Engineer: The target is a Knr4/Smi1-like domain-containing protein from Deinococcus, possibly a single domain of it: MSTEIDLAWKRIETWYEAQLLPIFRRQVRHAALADLLHPGATELQIAEAETLFGRPFPAEFRASLQRHDGAALWPGGEGLPPLEEAWTLTQSRRHALGLSPTEEQPSIDGVEQVWWHSAWWSFERDGGGNGTALDLQPAPGGQLGQVIGIDHETADRPLLATGVASYLNDVADLSEAGWYVASEGLAARDTLDETHPLSAGDLDTWRAKHGET

The starting design is a 63-residue minibinder: SDVIEEVEEYIAENDDPEEIMAFLEEIFEELPERGDRESISLAFRVAEYLHRIDQIINRLRRR

In silico complex, binder last:
Amino acid sequence: MSTEIDLAWKRIETWYEAQLLPIFRRQVRHAALADLLHPGATELQIAEAETLFGRPFPAEFRASLQRHDGAALWPGGEGLPPLEEAWTLTQSRRHALGLSPTEEQPSIDGVEQVWWHSAWWSFERDGGGNGTALDLQPAPGGQLGQVIGIDHETADRPLLATGVASYLNDVADLSEAGWYVASEGLAARDTLDETHPLSAGDLDTWRAKHGET
Amino acid sequence: SDVIEEVEEYIAENDDPEEIMAFLEEIFEELPERGDRESISLAFRVAEYLHRIDQIINRLRRR
């Protein structure tokens, strides 16, 4: 059950150790992997976040949190926030944006097309208003715990991955394929638009350009 | 945008995180109520500033 999550994280840990940690050590000489891929959350911390959110997390997300509760220098973005920070953003989006009027639109690919939904948990952020969310009340045809894209310029909410394990494997695929160049600046390769960070969606674009299906 | 420029200018000119938070909260509550796409888009960006200032305040209170 959690084996898929652990295997995906192992790939990401290997990439961080090989590519990011040496770069980070130029500034923080004694840094360890744990300074970039944070320690796992306790069961108590996860339960507290579920209580605040008002919903249980999917099994894949719990497994992921138990291995790493957040990550710095996350590929394609600014970071993968730990639970406390993710709740703060979720809470503010839920409170203010969930009350905003939106035009009725049909769901697409099992995802509601609204600015925000109370069942969405902020998952990844780019620091500019974009990111991803976990969807805990998908529309018909969707999957509990699917990962959706958040664009601050529109209410279009694309499906990015069917779950946390699928999402983490996409990140690992991008990292291993060299999409994220670990030099003076992470994510410096092939990004043309600051509103489209290097993420799982970037993998699809990269694969299309390089003939992979 | 003009709103983001005003936010950044206010933050640059103000040393009190509590006052910055109050300023941001007022803007954040008003923007989605306008209902147009641009205002809602700006609310997403202002939420990031709110998040950052909240983290600063929490660190100061822990001291």
């Amino acid at each position: 059950m959690s084996t898929e999550i652990d295997l995906a994280w192992k790939r990401i840990e290997t990439w961080y150790e090989a590519q990011l940690l040496p770069i980070f050590r130029r500034q923080v000489r004694h840094a360890a992997l744990a300074d970039l891929l944070h320690p796992g959350a306790t069961e108590l911390q996860i339960a507290e976040a579920e209580t605040l959110f008002g919903r249980p997390f999917p099994a894949e997300f719990r497994a992921s949190l138990q291995r790493h509760d957040g990550a710095a220098l996350w590929p394609g973005g600014e970071g993968l926030p730990p639970l406390e920070e993710a709740w703060t953003l979720t809470q503010s989006r839920r409170h203010a944006l969930g009350l905003s009027p939106t035009e009725e639109q049909p769901s697409i690919d099992g995802v509601e097309q609204v600015w925000w939904h109370s069942a969405w948990w902020s998952f990844e952020r780019d620091g500019g208003g974009n990111g991803t969310a976990l969807d805990l009340q998908p529309a018909p045809g969707g999957q509990l715990g699917q990962v959706i894209g958040i664009d601050h310029e529109t209410a279009d909410r694309p499906l990015l991955a069917t779950g946390v394990a699928s999402y983490l494997n996409d990140v690992a695929d991008l990292s291993e394929a060299g999409w994220y160049v670990a030099s003076e600046g992470l994510a410096a390769r092939d990004t043309l638009d600051e509103t489209h960070p290097l993420s799982a969606g970037d993998l699809d674009t990269w694969r299309a350009k390089h003939g992979e299906t | 945008s003009d709103v983001i420029e005003e936010v950044e200018e206010y933050i640059a000119e103000n040393d009190d995180p509590e006052e910055i938070m109050a300023f941001l909260e007022e803007i954040f509550e008003e923007l989605p109520e306008r209902g147009d796409r641009e205002s809602i888009s700006l609310a997403f960006r202002v939420a990031e500033y709110l998040h950052r200032i909240d983290q600063i305040i929490n660190r100061l209170r822990r001291r």

Where do they meet?

Analyst: The binder's second and third helices lie against a target helix, around Glu85 to Ala96, and nearby target residues including Trp115, Arg125, the Gly127 to Gly129 loop and His152. All structures and binding outcomes here are computer predictions, with no assay behind them.

Engineer: The first round is Arg62→Met, near the end of the binder's third helix. What does the arginine touch?

Analyst: It has no lasting contact with the target, and predicted affinity is essentially unchanged. Methionine finds no partner either, and the starting design remains the baseline.

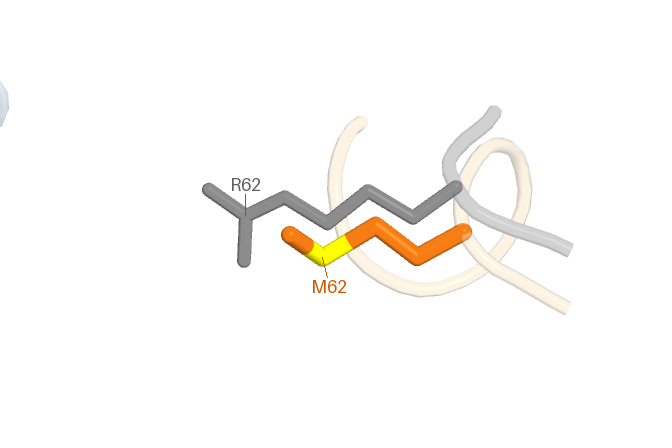
Arg62→Met, with no target residue close enough to draw; close-ups show the old side chain in gray, the new in orange and target residues in blue. These views use one predicted model apiece and draw its polar contacts as dashes; the description keeps to bonds found in a majority of the models.

Engineer: What about Arg37→Phe, earlier in that helix?

Analyst: Arg37 rests against the target's Trp115. Predicted affinity decreases sharply, and the binder has no reliable placement. Arginine can lay its positive charge against an aromatic ring while staying hydrated, a combination phenylalanine cannot offer, which may explain the loss.

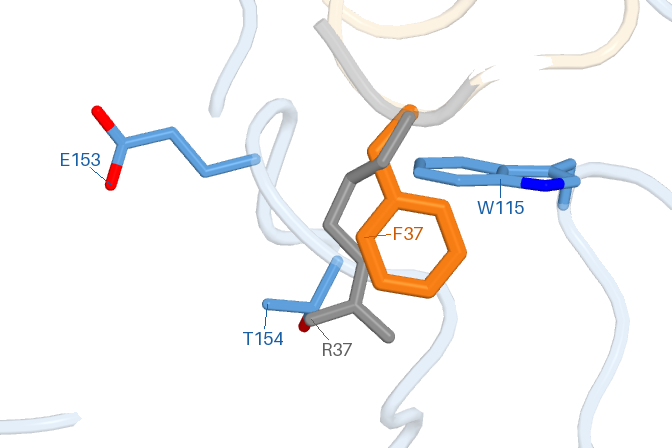
Arg37→Phe beside target Trp115, Glu153 and Thr154.

Engineer: And Phe44→Met, in the middle of that helix?

Analyst: Phe44 nestles among target Arg93, Leu97, Trp115, Ile150 and His152. With methionine comes a large decrease in predicted affinity, and the binding arrangement becomes uncertain. A flexible hydrophobic chain probably cannot fill this pocket as a broad, rigid ring does.

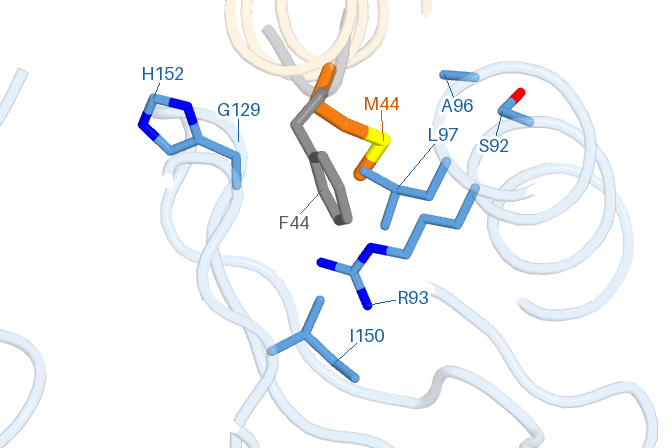
Phe44→Met among target Arg93, Leu97, Ile150 and His152.

Engineer: Ile40→Lys puts a charge one turn earlier. How does it fare?

Analyst: Ile40 contacts target Ser100 and Trp115. Predicted affinity increases, making this the baseline. Lysine lies against target Leu97 and Trp115, while binder Phe28, Ala43 and Phe44 pick up target His95, Leu97 and Trp116, respectively. Its long stem may pack while its charged tip stays in water, though the gain could also come from those neighbors settling.

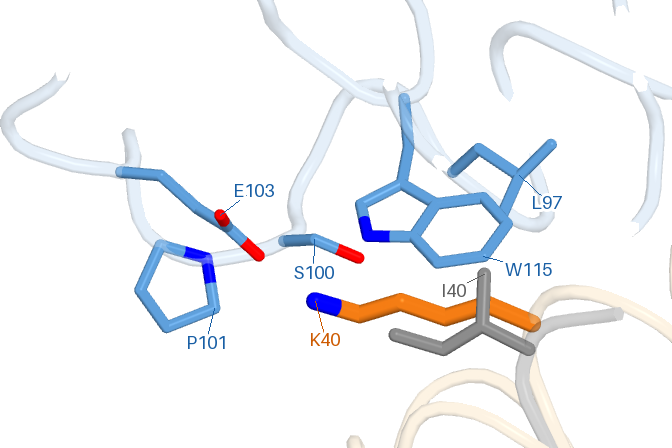
Ile40→Lys with target Leu97, Ser100 and Trp115.

Engineer: What does Glu29→Tyr do on the second helix?

Analyst: Glu29 hydrogen-bonds to the target's His95. The replacement leaves predicted affinity about level. Tyrosine leans on the same histidine, apparently trading a hydrogen bond for packing of similar worth. The baseline keeps glutamate.

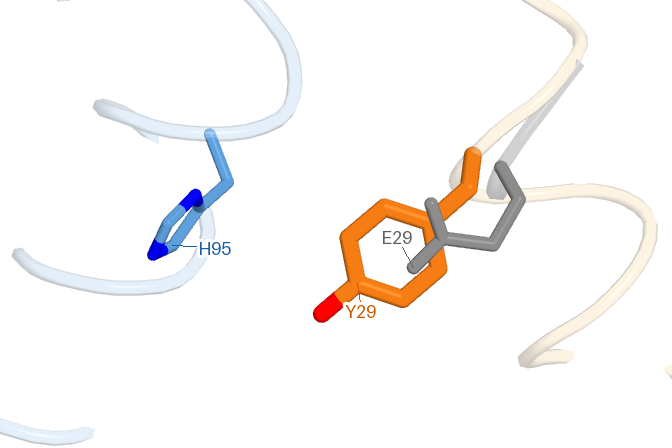
Glu29→Tyr next to target His95.

Engineer: Suppose the replacement is Phe44→Ala.

Analyst: The ring's target neighbors now include Trp116 and Gly129, along with Arg93, Leu97, Trp115, Ile150 and His152. Predicted affinity decreases steeply, with no trustworthy pose. A methyl group would leave the pocket largely empty. Together with methionine, this suggests the site needs the ring's size and shape.

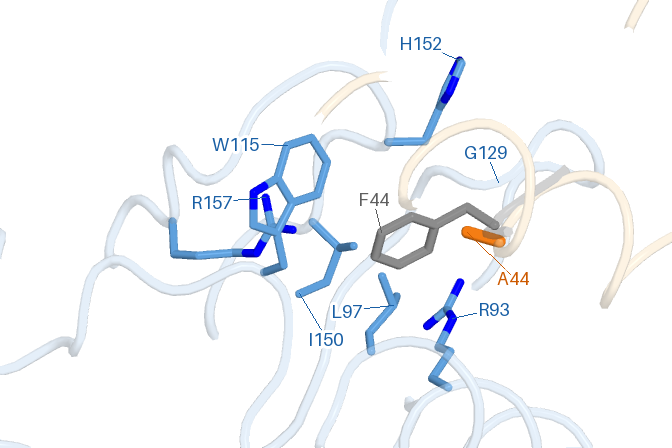
Phe44→Ala overlaid on the earlier pose, among target Arg93, Trp115, Ile150 and His152.

Engineer: How about Glu48→Thr, a turn further along?

Analyst: Glu48 forms a salt bridge with target Arg125 and touches Gly127. The result is a major decrease in predicted affinity, and the complex cannot be modelled with confidence. Threonine is short and neutral, so it likely lacks both the reach and the charge for this spot.

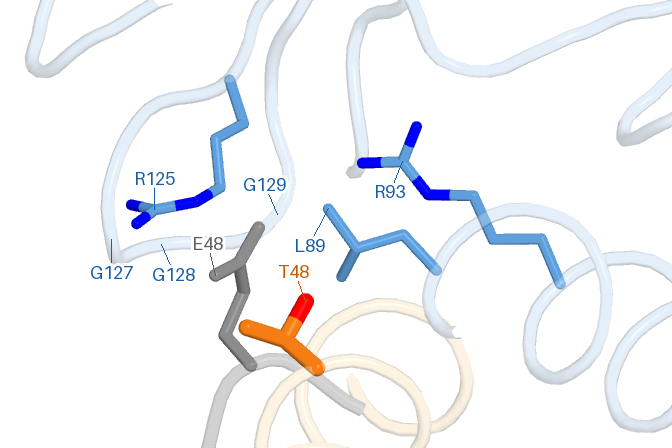
Glu48→Thr near target Arg93, Arg125 and Gly127.

Engineer: Where does His51→Ala lead?

Analyst: His51, on the third helix, sits against target Glu85 and hydrogen-bonds to it. Predicted affinity increases, and alanine joins Lys40 in the baseline. Its methyl group meets target Thr88 and Leu89, and binder Asp54 gains a hydrogen bond to Thr88, although binder Gln55 loses one to Glu85. A small side chain plausibly lets the helices fit together more snugly.

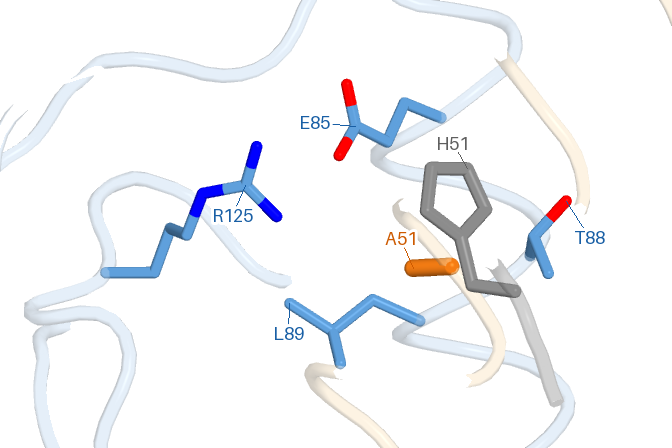
His51→Ala facing target Glu85, Thr88 and Leu89.

Engineer: Ile11→Gln is on the first helix. What happens there?

Analyst: Ile11 makes no persistent target contact. Predicted affinity decreases, so isoleucine stays. Glutamine makes none either, leaving the result unexplained by the interface. Perhaps isoleucine supports the binder's own fold.

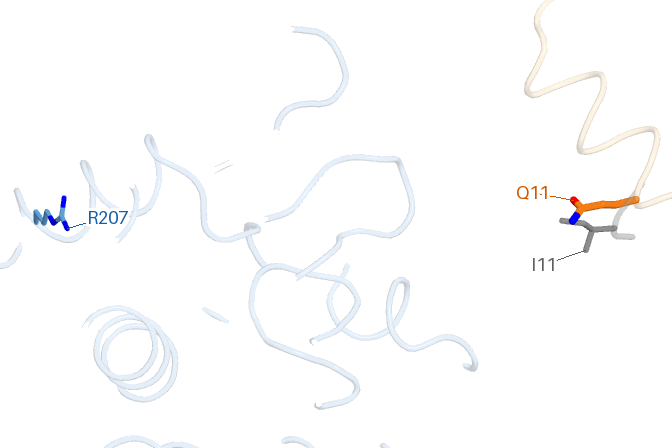
Ile11→Gln with target Arg207.

Engineer: What comes of Lys40→Met?

Analyst: In this baseline Lys40 leans on target Trp115. There is a decrease in predicted affinity, and lysine is retained. Methionine reaches target Leu97 and Ser100 as well as Trp115, but elsewhere binder Phe28 leaves target Ser92 and binder Asp54 loses its hydrogen bond to Thr88. Extra local packing may come at the expense of the overall fit.

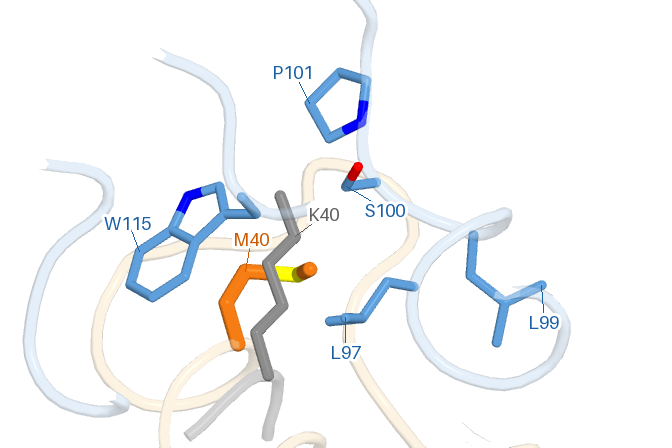
Lys40→Met with target Leu97, Ser100 and Trp115.

Engineer: And Glu48→Phe?

Analyst: Glu48 now pairs with target Arg93 and Arg125 and touches Gly127 and Gly129, with the like charge of Asp126 nearby. Predicted affinity decreases drastically, and no dependable pose emerges. Since both a small polar residue and a large aromatic one fare badly, this spot between arginines and a glycine loop seems to want a slender acidic side chain.

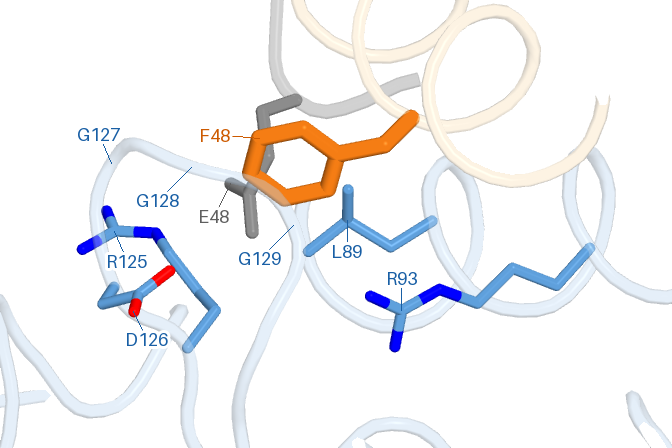
Glu48→Phe near target Arg93, Arg125 and the Gly127 to Gly129 loop.

Engineer: Does Ile56→Val, late in the third helix, matter?

Analyst: Ile56 has no stable partner on the target, and predicted affinity holds about steady. Valine has none either, so trimming a carbon seems harmless. Binder Arg52 gains a hydrogen bond to the target's Gly127 backbone without evident benefit, and the baseline stands.

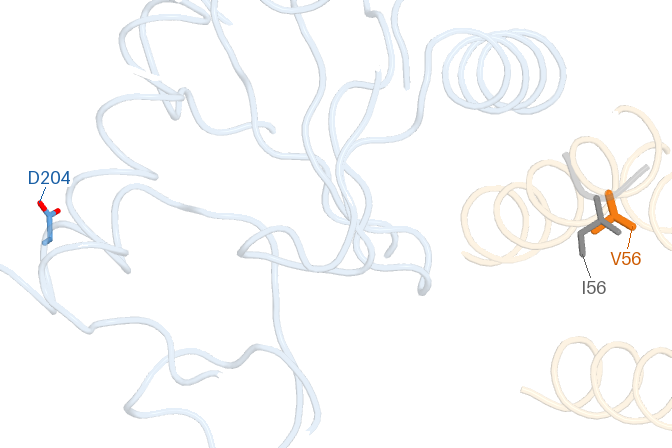
Ile56→Val with target Asp204.

Engineer: What about Pro32→Ile, on the second helix?

Analyst: Pro32 only grazes target Leu99 at this stage. Predicted affinity increases, and the replacement is carried forward. Isoleucine settles on target Ala96, and binder Arg45 gains packing and a backbone hydrogen bond at target Gly128. Isoleucine may suit this nonpolar patch better, and it restores the backbone hydrogen-bond donor that proline lacks. Binder Glu48 loses its salt bridges to Arg93 and Arg125, so those pairings alone probably do not explain its importance.

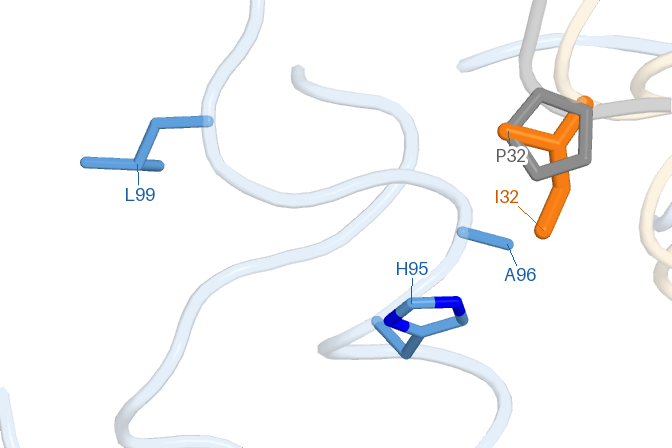
Pro32→Ile beside target His95, Ala96 and Leu99.

Engineer: Gln55→Gly removes a third-helix side chain altogether. With what effect?

Analyst: Gln55 just brushes target Pro82 and Glu85. Predicted affinity shows no real change. Glycine stays faintly in touch with Glu85, and binder Arg59 forms a salt bridge with that glutamate, possibly offsetting any loss. The baseline keeps glutamine.

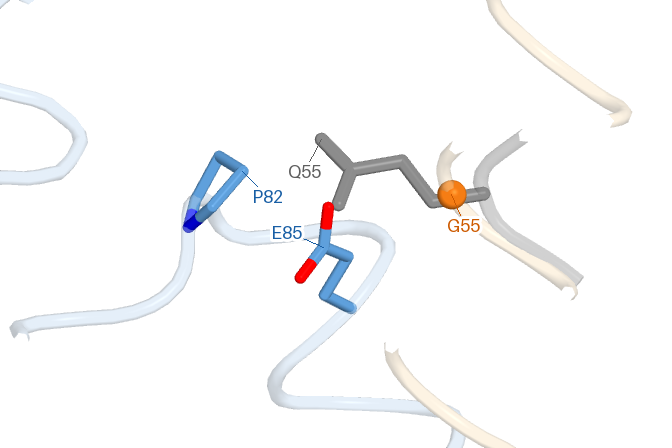
Gln55→Gly near target Pro82 and Glu85.

Engineer: How does Arg62→Trp turn out?

Analyst: Arg62 now has a salt bridge to the target's Glu84. With tryptophan, predicted affinity decreases, so arginine remains. The ring finds no lasting contact, and the lost charge pair is a likely cause. That would fit the neutral methionine round, when Arg62 had no partner to lose.

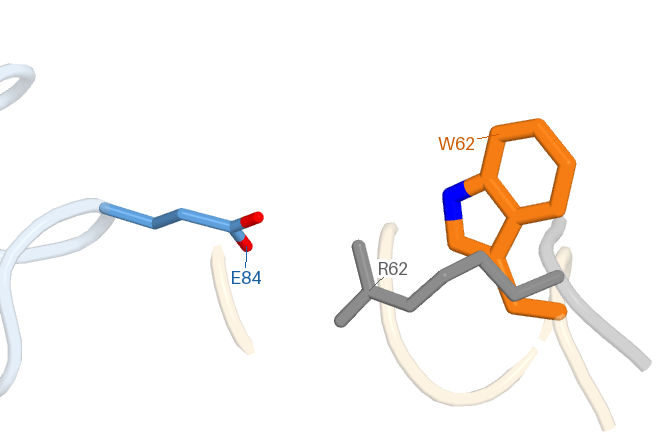
Arg62→Trp with target Glu84.

Engineer: What happens with Ser41→Leu, on the third helix?

Analyst: Ser41 sits against target His152 and hydrogen-bonds to both its side chain and backbone. The decrease in predicted affinity is large. Leucine gives up those bonds and lies on target Trp115, which binder Lys40 and Phe44 both cease to touch. It probably removes a polar anchor and crowds its neighbors at once.

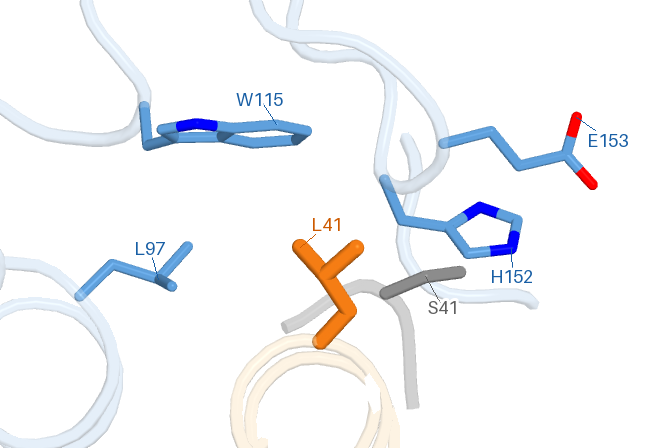
Ser41→Leu among target Trp115, His152 and Glu153.

Engineer: And Lys40→Phe?

Analyst: Lys40 currently rests on target Leu97 and Trp115. Predicted affinity increases, and phenylalanine enters the baseline. The ring spreads across target Ala96, Leu99, Ser100, Pro101 and Trp115. Binder Ile32 also reaches Leu99, and binder Arg37 forms a salt bridge with target Glu103, though a few other contacts go. Lysine outdid both isoleucine and methionine in earlier baselines, so hydrophobicity alone is no explanation. The flat ring's fit against this loop is a likelier one.

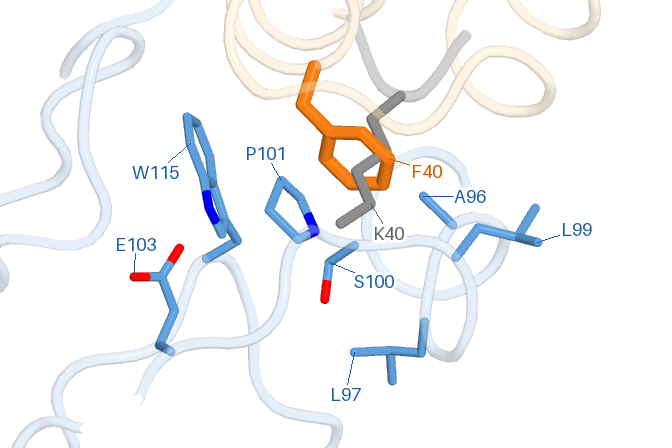
Lys40→Phe with target Ala96, Leu99, Ser100, Pro101 and Trp115.

Engineer: Which design is best overall?

Analyst: The one carrying Pro32→Ile + Ile40→Phe + His51→Ala, with position 40 reached by way of lysine. Its predicted affinity is far above that of the start, and its interface is modelled with confidence. Its sequence is: SDVIEEVEEYIAENDDPEEIMAFLEEIFEELIERGDRESFSLAFRVAEYLARIDQIINRLRRR

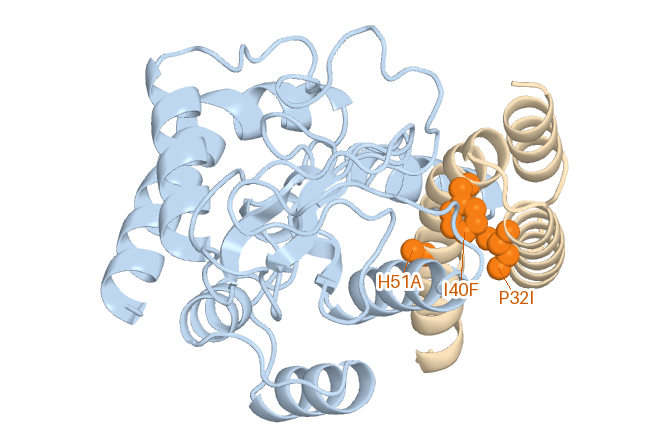
The whole final complex, with the target pale blue, the binder pale orange and side chains that differ from the start as orange spheres.

Engineer: So what does this target want from a binder?

Analyst: The predictions favor an interface carried by the third helix. Binder position 44 wants phenylalanine in the pocket formed by target Arg93, Trp115, Trp116, Ile150 and His152, and position 40 does best with another beside the target's Leu99 to Pro101 loop. Around them, the predictions favor Arg37 near target Trp115 and Glu103, a small hydrogen-bonding Ser41 at His152, and Glu48 reaching Arg125 and the backbone of the glycine loop.

They also favor a small residue at binder position 51 against target Thr88 and Leu89, isoleucine at 32 against Ala96 and Leu99, and arginine at 62 when it can reach Glu84. Binder positions 29, 55 and 56 tolerate the replacements tried. What they disfavor is losing the ring at 44, putting bulky nonpolar groups at 37, 41 or 48, shortening Glu48 to threonine, or making Ile11 polar, even though it has no steady target contact.